# Designing a nanobody against a bacterial Rieske domain

The target is a bacterial Rieske domain-containing protein, and the binder is a 113-residue nanobody. Numbering runs sequentially along each chain, without an antibody numbering scheme. All structures and outcomes here come from scoring computer-generated interfaces, so they are predictions rather than measurements.

Target sequence: MIERSEALRSKPVGKAAGESTVRIDLGTPSEVRARLPFCINFAGNTWRLCAVDDELVVHDAVCPHALGPLVDEPTEAEQPGQVECPWHGFRFDVRTGRSSDGRRLRLRTPPRLVEDTASGTLTLVMR

Starting nanobody: DVQLQASGGGSVQAGGSLRLSCVASQNILSFNNIGWYRQVPGSQRERVALIADDDAMYAGSVEGRFTISRDNAKNSIYLQMNNLKPEDSAVYYCRAYKGKYYWGQGTQVTVSS

The starting design sits on the target's Pro86–Trp87–His88 loop and the strands on either side. From CDR1, Asn32 rests on target Trp87 and Asn33 hydrogen-bonds to the Pro86 backbone. From CDR2, Ala52 meets target His88, while Met57 covers Gly89 and Phe90. In CDR3, Arg95 forms a salt bridge with target Glu84, Tyr97 lies against Pro86 and Trp87, and Tyr101 touches Pro86 and hydrogen-bonds to Asp72. Framework residues join in, including Arg47, which pairs with target Glu84 and Asp101.

Every swap is made in the nanobody and compared with the parent, meaning the best design so far.

## Met57→Val

This CDR2 swap scores level with the parent. Methionine lies across target Gly89 and Phe90, whereas the shorter valine touches Arg103, and the binder's Tyr101 loses its hydrogen bond to target Asp72. The rearrangement brings no net advantage, so methionine stays.

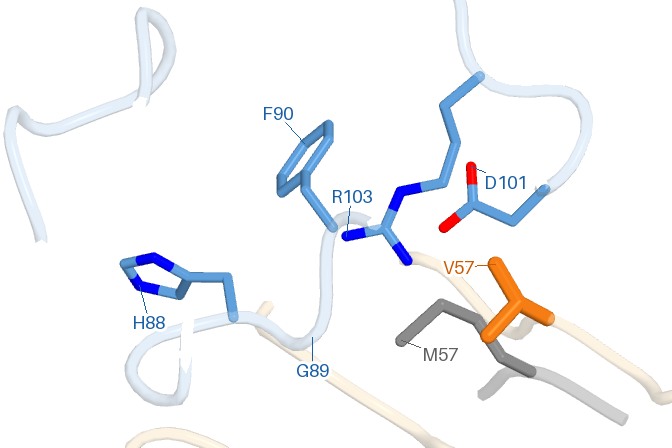
Met57→Val near target Gly89, Phe90 and Arg103, with the old side chain gray, the new one orange and target residues blue. Only one of the repeated predictions is pictured each time, with dashes for its possible hydrogen bonds; some don't hold up in repeat predictions, and the text doesn't count them.

## Asn33→Asp

Aspartate at this CDR1 position ranks far worse, and the design has no reliable pose. Asparagine hydrogen-bonds to the backbone of target Pro86. Aspartate has nearly the same shape but cannot donate a hydrogen bond, which probably makes it a poor partner for a backbone carbonyl.

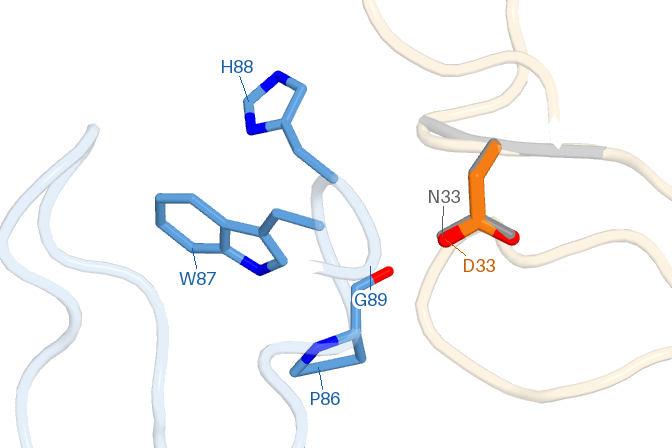
Asn33→Asp laid onto the parent's pose, near target Pro86 and Trp87.

## Tyr97→Leu

The calculation strongly disfavors this CDR3 swap. Tyrosine rests on target Pro86 and Trp87, and with leucine the placement becomes uncertain. Proline and tryptophan both pack well against flat aromatic rings, so a branched hydrophobic chain may be an inadequate substitute.

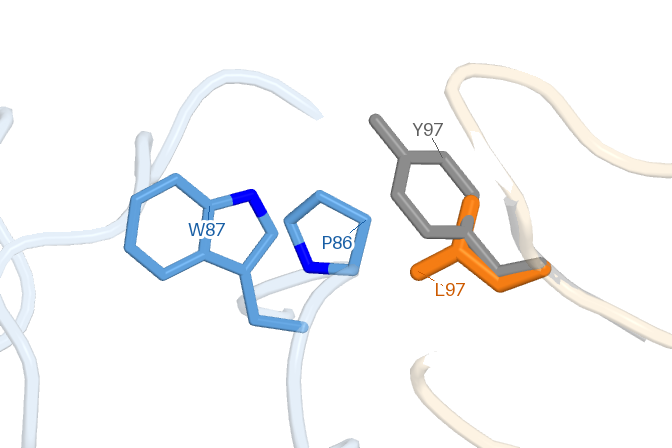
Tyr97→Leu overlaid on the parent's pose, beside target Pro86 and Trp87.

## Arg95→Ile

This design scores far below the parent. Arginine reaches from CDR3 to form a salt bridge with target Glu84. Isoleucine is short and nonpolar, and the loss of polar reach may be why no dependable pose emerges.

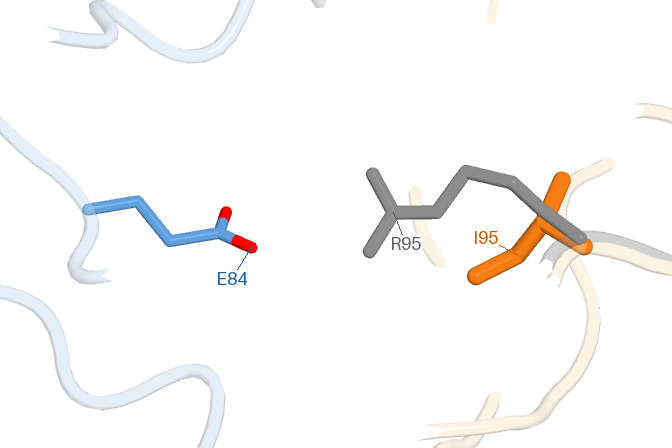
Arg95→Ile placed on the parent's pose, with target Glu84.

## Asn32→Asp

The swap is computed to be unfavorable. Asparagine in CDR1 leans on target Trp87, while the aspartate design cannot be placed with confidence. A negative charge may be unwelcome beside an electron-rich indole ring, on a surface that already carries several acidic residues.

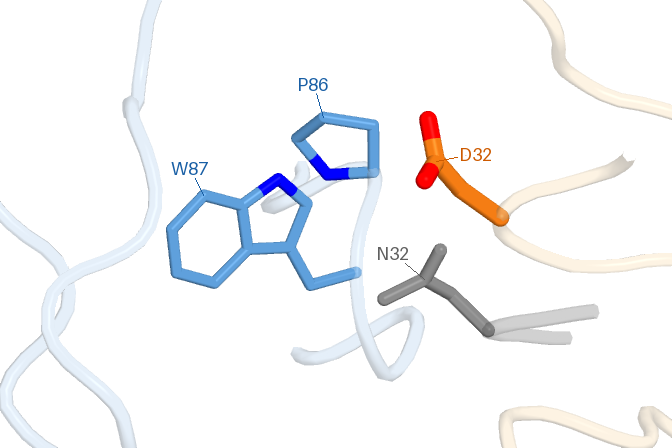
Asn32→Asp beside target Pro86 and Trp87.

## Tyr97→Asp and Tyr101→Val

Together, these CDR3 swaps rank far worse and leave the pose unresolved. They remove the rings that cover target Pro86 and Trp87, along with the hydroxyl that bonds to Asp72. Either loss could matter, and this design cannot separate them.

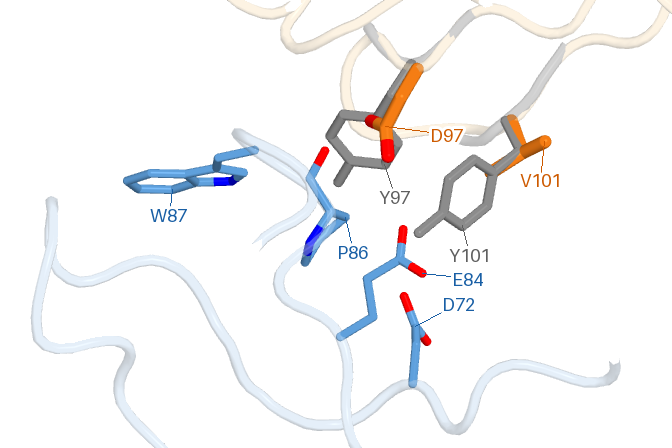
Tyr97→Asp and Tyr101→Val laid onto the parent's pose, near target Asp72, Pro86 and Trp87.

## Asn33→Ser and Asp55→Glu

This pair scores above the parent, and both swaps are carried forward. Serine keeps the hydrogen bond to the target's Pro86 backbone, and also bonds to the Trp87 backbone and packs against that residue. In CDR2, Asp55 has no stable contact, but the longer glutamate hydrogen-bonds to target His65 and, through its backbone, to His88.

The pose also shifts. Binder Tyr37 and Gln44 gain hydrogen bonds to target Glu84 and Arg91 respectively, while Asn32 eases off Trp87, and Glu46 and Arg47 let go of Glu76. A closer fit around the central loop is a plausible explanation, but neither swap can be credited alone.

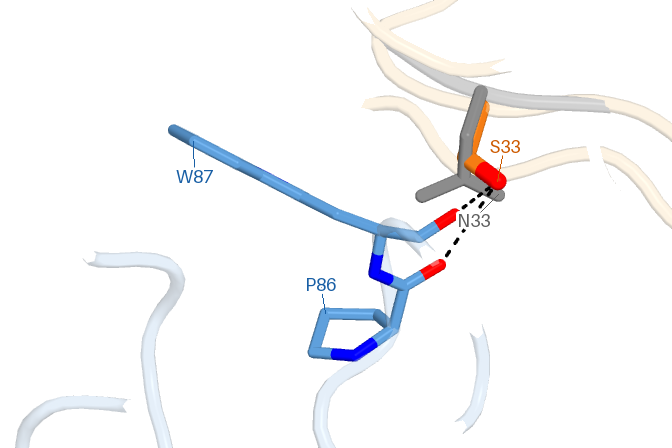
Asn33→Ser beside target Pro86 and Trp87, with the old binder laid onto the new pose.

## Tyr97→Arg

Arginine here is strongly disfavored by the calculation. Tyrosine still sits on target Pro86 in the new parent, and its replacement yields no trustworthy pose. As with leucine, the likely shortcoming is the missing ring, for which a positive charge does not compensate.

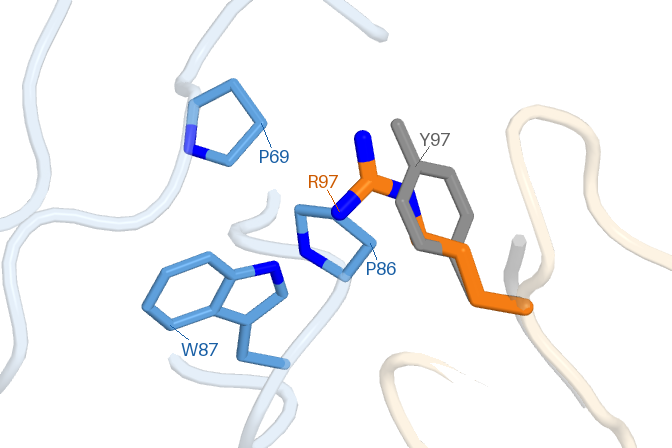
Tyr97→Arg overlaid on the parent's pose, near target Pro69, Pro86 and Trp87.

## Leu50→Tyr

This CDR2 swap ranks far below the parent. Leucine nestles against target His88, but the tyrosine design finds no convincing placement. A large, rigid ring may crowd the loop that neighboring binder residues need to approach closely.

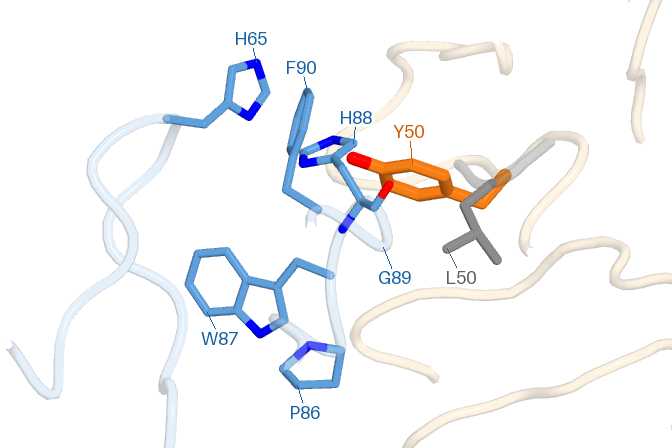
Leu50→Tyr placed on the parent's pose, near target His65, Trp87, His88 and Phe90.

## Arg95→Gly

Glycine is computed to be highly unfavorable. In this parent, arginine both pairs with target Glu84 and hydrogen-bonds to the Pro86 backbone. Removing the side chain forfeits those interactions and may also loosen CDR3, and the pose becomes uncertain.

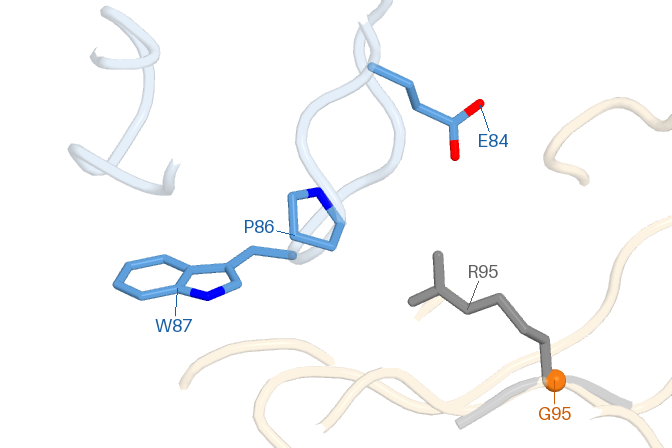
Arg95→Gly laid onto the parent's pose, with target Glu84, Pro86 and Trp87.

## Ala59→Val

The design ranks about even with the parent, so alanine stays. This CDR2 alanine only grazes target Arg103, and valine makes no lasting contact. Elsewhere, binder Asn32 and Arg47 gain contacts while Gln44 and Arg45 release target Arg91. The position appears too peripheral to matter much.

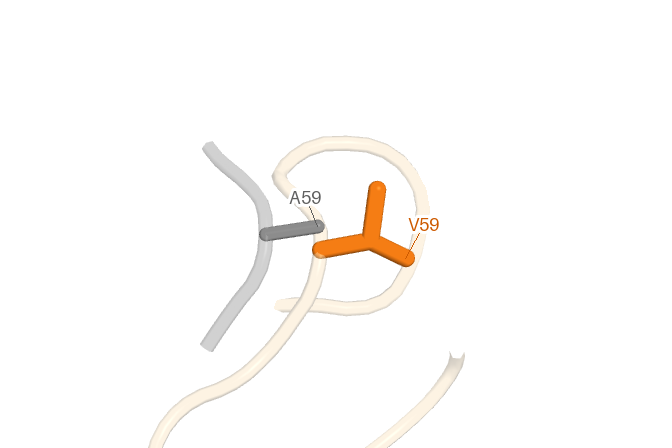
Ala59→Val, with no target residue close enough to be drawn.

## Arg95→Gln

Glutamine scores far below the parent and gives no reliable pose. It can donate hydrogen bonds, but it is neutral and shorter than the arginine that spans target Glu84 and the Pro86 backbone. Polarity alone seems insufficient here.

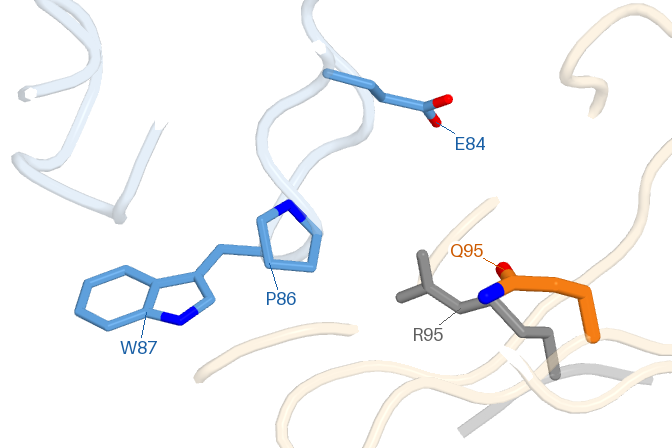
Arg95→Gln near target Glu84, Pro86 and Trp87.

## Ser33→Thr and Tyr97→Phe

The calculation strongly disfavors this pair, and the placement is left in doubt. Threonine adds a methyl group where serine fits against the backbone of target Pro86 and Trp87. Phenylalanine keeps the ring that lies on Pro86 but drops its hydroxyl. Both changes are chemically small, and either or both could be responsible.

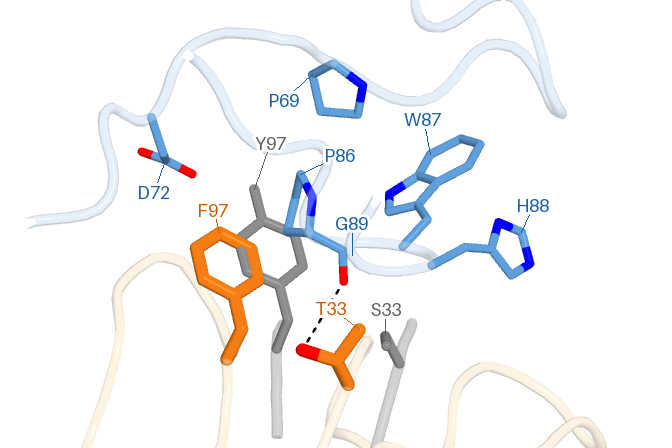
Ser33→Thr and Tyr97→Phe around target Pro86, Trp87 and His88.

## Asn32→Lys

Lysine ranks better, and this design becomes the parent. Asparagine by now only brushes target Trp87, whereas lysine packs against it. A long, positively charged chain suits an indole ring and an acidic neighborhood, which would also fit the opposite result with aspartate.

Binder Gln39 and Tyr101 gain hydrogen bonds to target Glu76 and Asp72 respectively. Meanwhile, Gln44 loses its hydrogen bond to target Arg91, and Arg95 its salt bridge to Glu84.

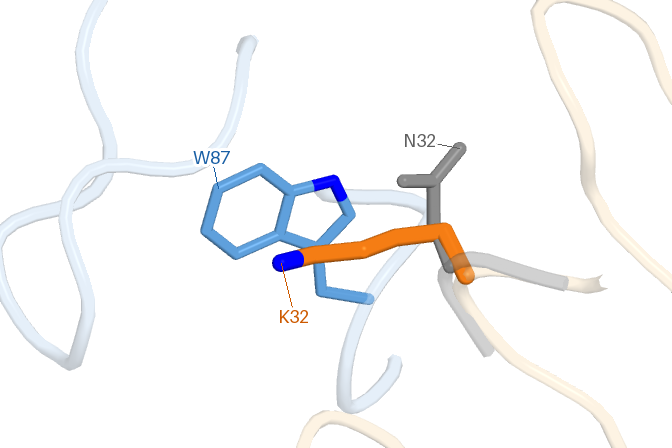
Asn32→Lys beside target Trp87.

## Ser33→Thr and Tyr97→Ser

This combination ranks far worse, with no dependable pose. Threonine again adds bulk where serine bonds to the target backbone, and position 97 loses the ring covering target Pro86 and Trp87. Because threonine appears only alongside a Tyr97 swap, its own effect remains unknown.

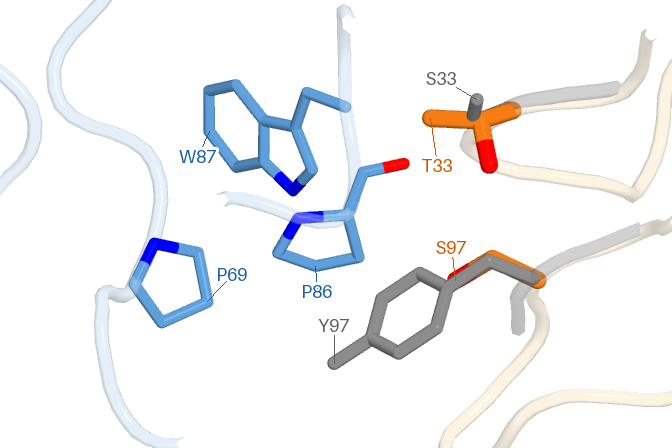
Ser33→Thr and Tyr97→Ser overlaid on the parent's pose, near target Pro69, Pro86 and Trp87.

## Leu50→Met

Methionine scores below the parent. Both side chains rest on target His88, so the contacts do not explain the difference. Taken with the tyrosine result, it suggests that leucine's compact, branched shape fits this space particularly well.

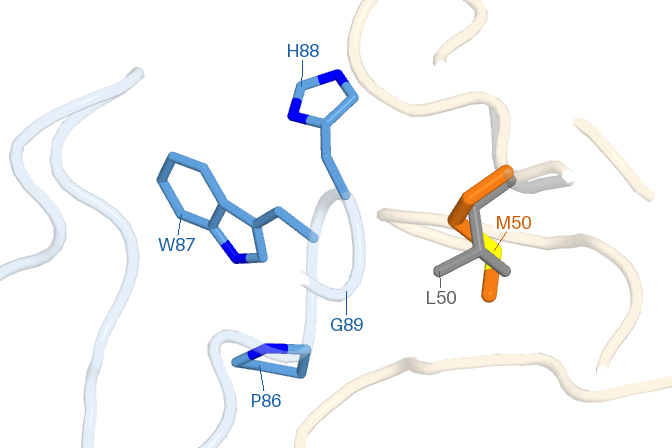
Leu50→Met near target Trp87, His88 and Gly89.

## Met57→Val in the current parent

This time the swap is favored by the calculation, and valine is kept. Methionine touches target His65, His88 and Phe90. Valine retains His88 and Phe90, while binder Tyr37 stops packing on target Glu84.

No added contact explains the gain, though a less flexible side chain may cover the patch at lower cost. The same swap is neutral in the starting design, so its value seems to depend on the pose and the surrounding sequence.

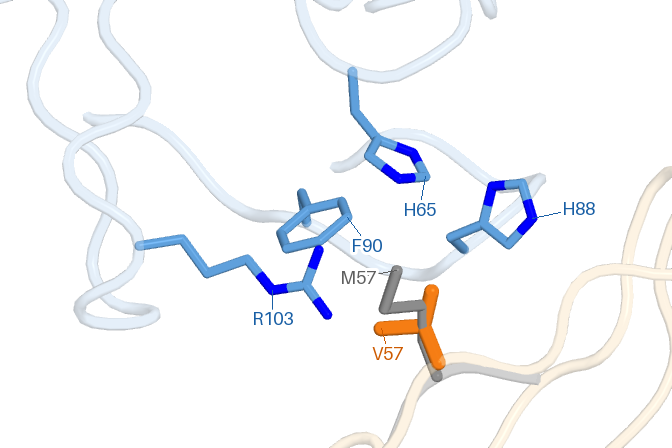
Met57→Val near target His65, His88 and Phe90.

## Arg95→Leu

Leucine is computed to be very unfavorable, and the design cannot be placed reliably. Arginine in this parent hydrogen-bonds to the target's Pro86 backbone, which leucine's side chain cannot do. Since the Glu84 salt bridge is already absent, arginine's contribution probably extends beyond that charge pair.

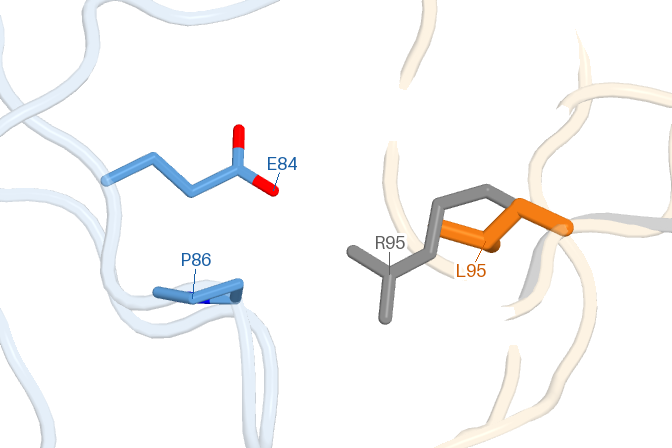
Arg95→Leu laid onto the parent's pose, with target Glu84 and Pro86.

## The resulting design

The best design carries Asn32→Lys, Asn33→Ser, Asp55→Glu and Met57→Val. It ranks far better than the starting nanobody, and its interface is predicted with confidence.

Final nanobody: DVQLQASGGGSVQAGGSLRLSCVASQNILSFKSIGWYRQVPGSQRERVALIADDEAVYAGSVEGRFTISRDNAKNSIYLQMNNLKPEDSAVYYCRAYKGKYYWGQGTQVTVSS

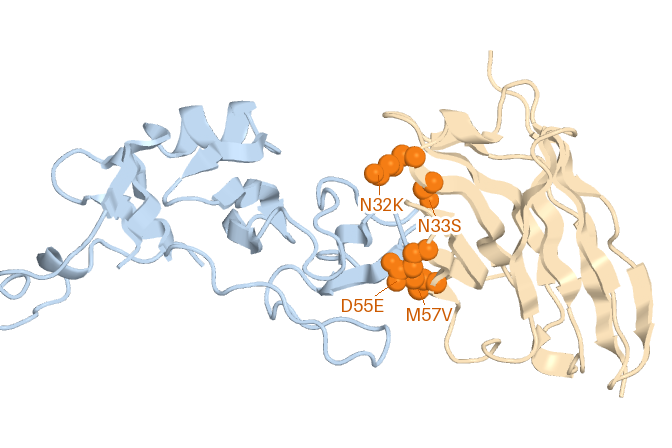
The whole final complex, with the target pale blue, the binder pale orange and side chains that differ from the start as orange spheres.

## What this target wants from a binder

The predictions favor a close fit around the target's Pro86–Trp87–His88 loop. Binder Arg95 and Tyr97 appear central, the former as a long, charged hydrogen-bond donor and the latter as an aromatic cover for Pro86 and Trp87. Every design that replaces either ranks far worse. Position 33 does best with a small donor, serine, to meet the loop's backbone, although the evidence comes jointly with Glu55, which reaches target His65.

Around this core, the calculation prefers lysine at 32 against target Trp87, leucine at 50 against His88 and, in the later pose, valine at 57 against His88 and Phe90. Binder Tyr101 bonds to target Asp72, and framework Tyr37, Gln39, Glu46 and Arg47 supply polar partners for target Glu84, Glu76, Arg91 and Asp101 respectively. None of these supporting positions is tested alone.

The predictions argue against aspartate at 32 or 33, a bulkier or more flexible residue at 50, a short or neutral side chain at 95, and loss of the tyrosine at 97.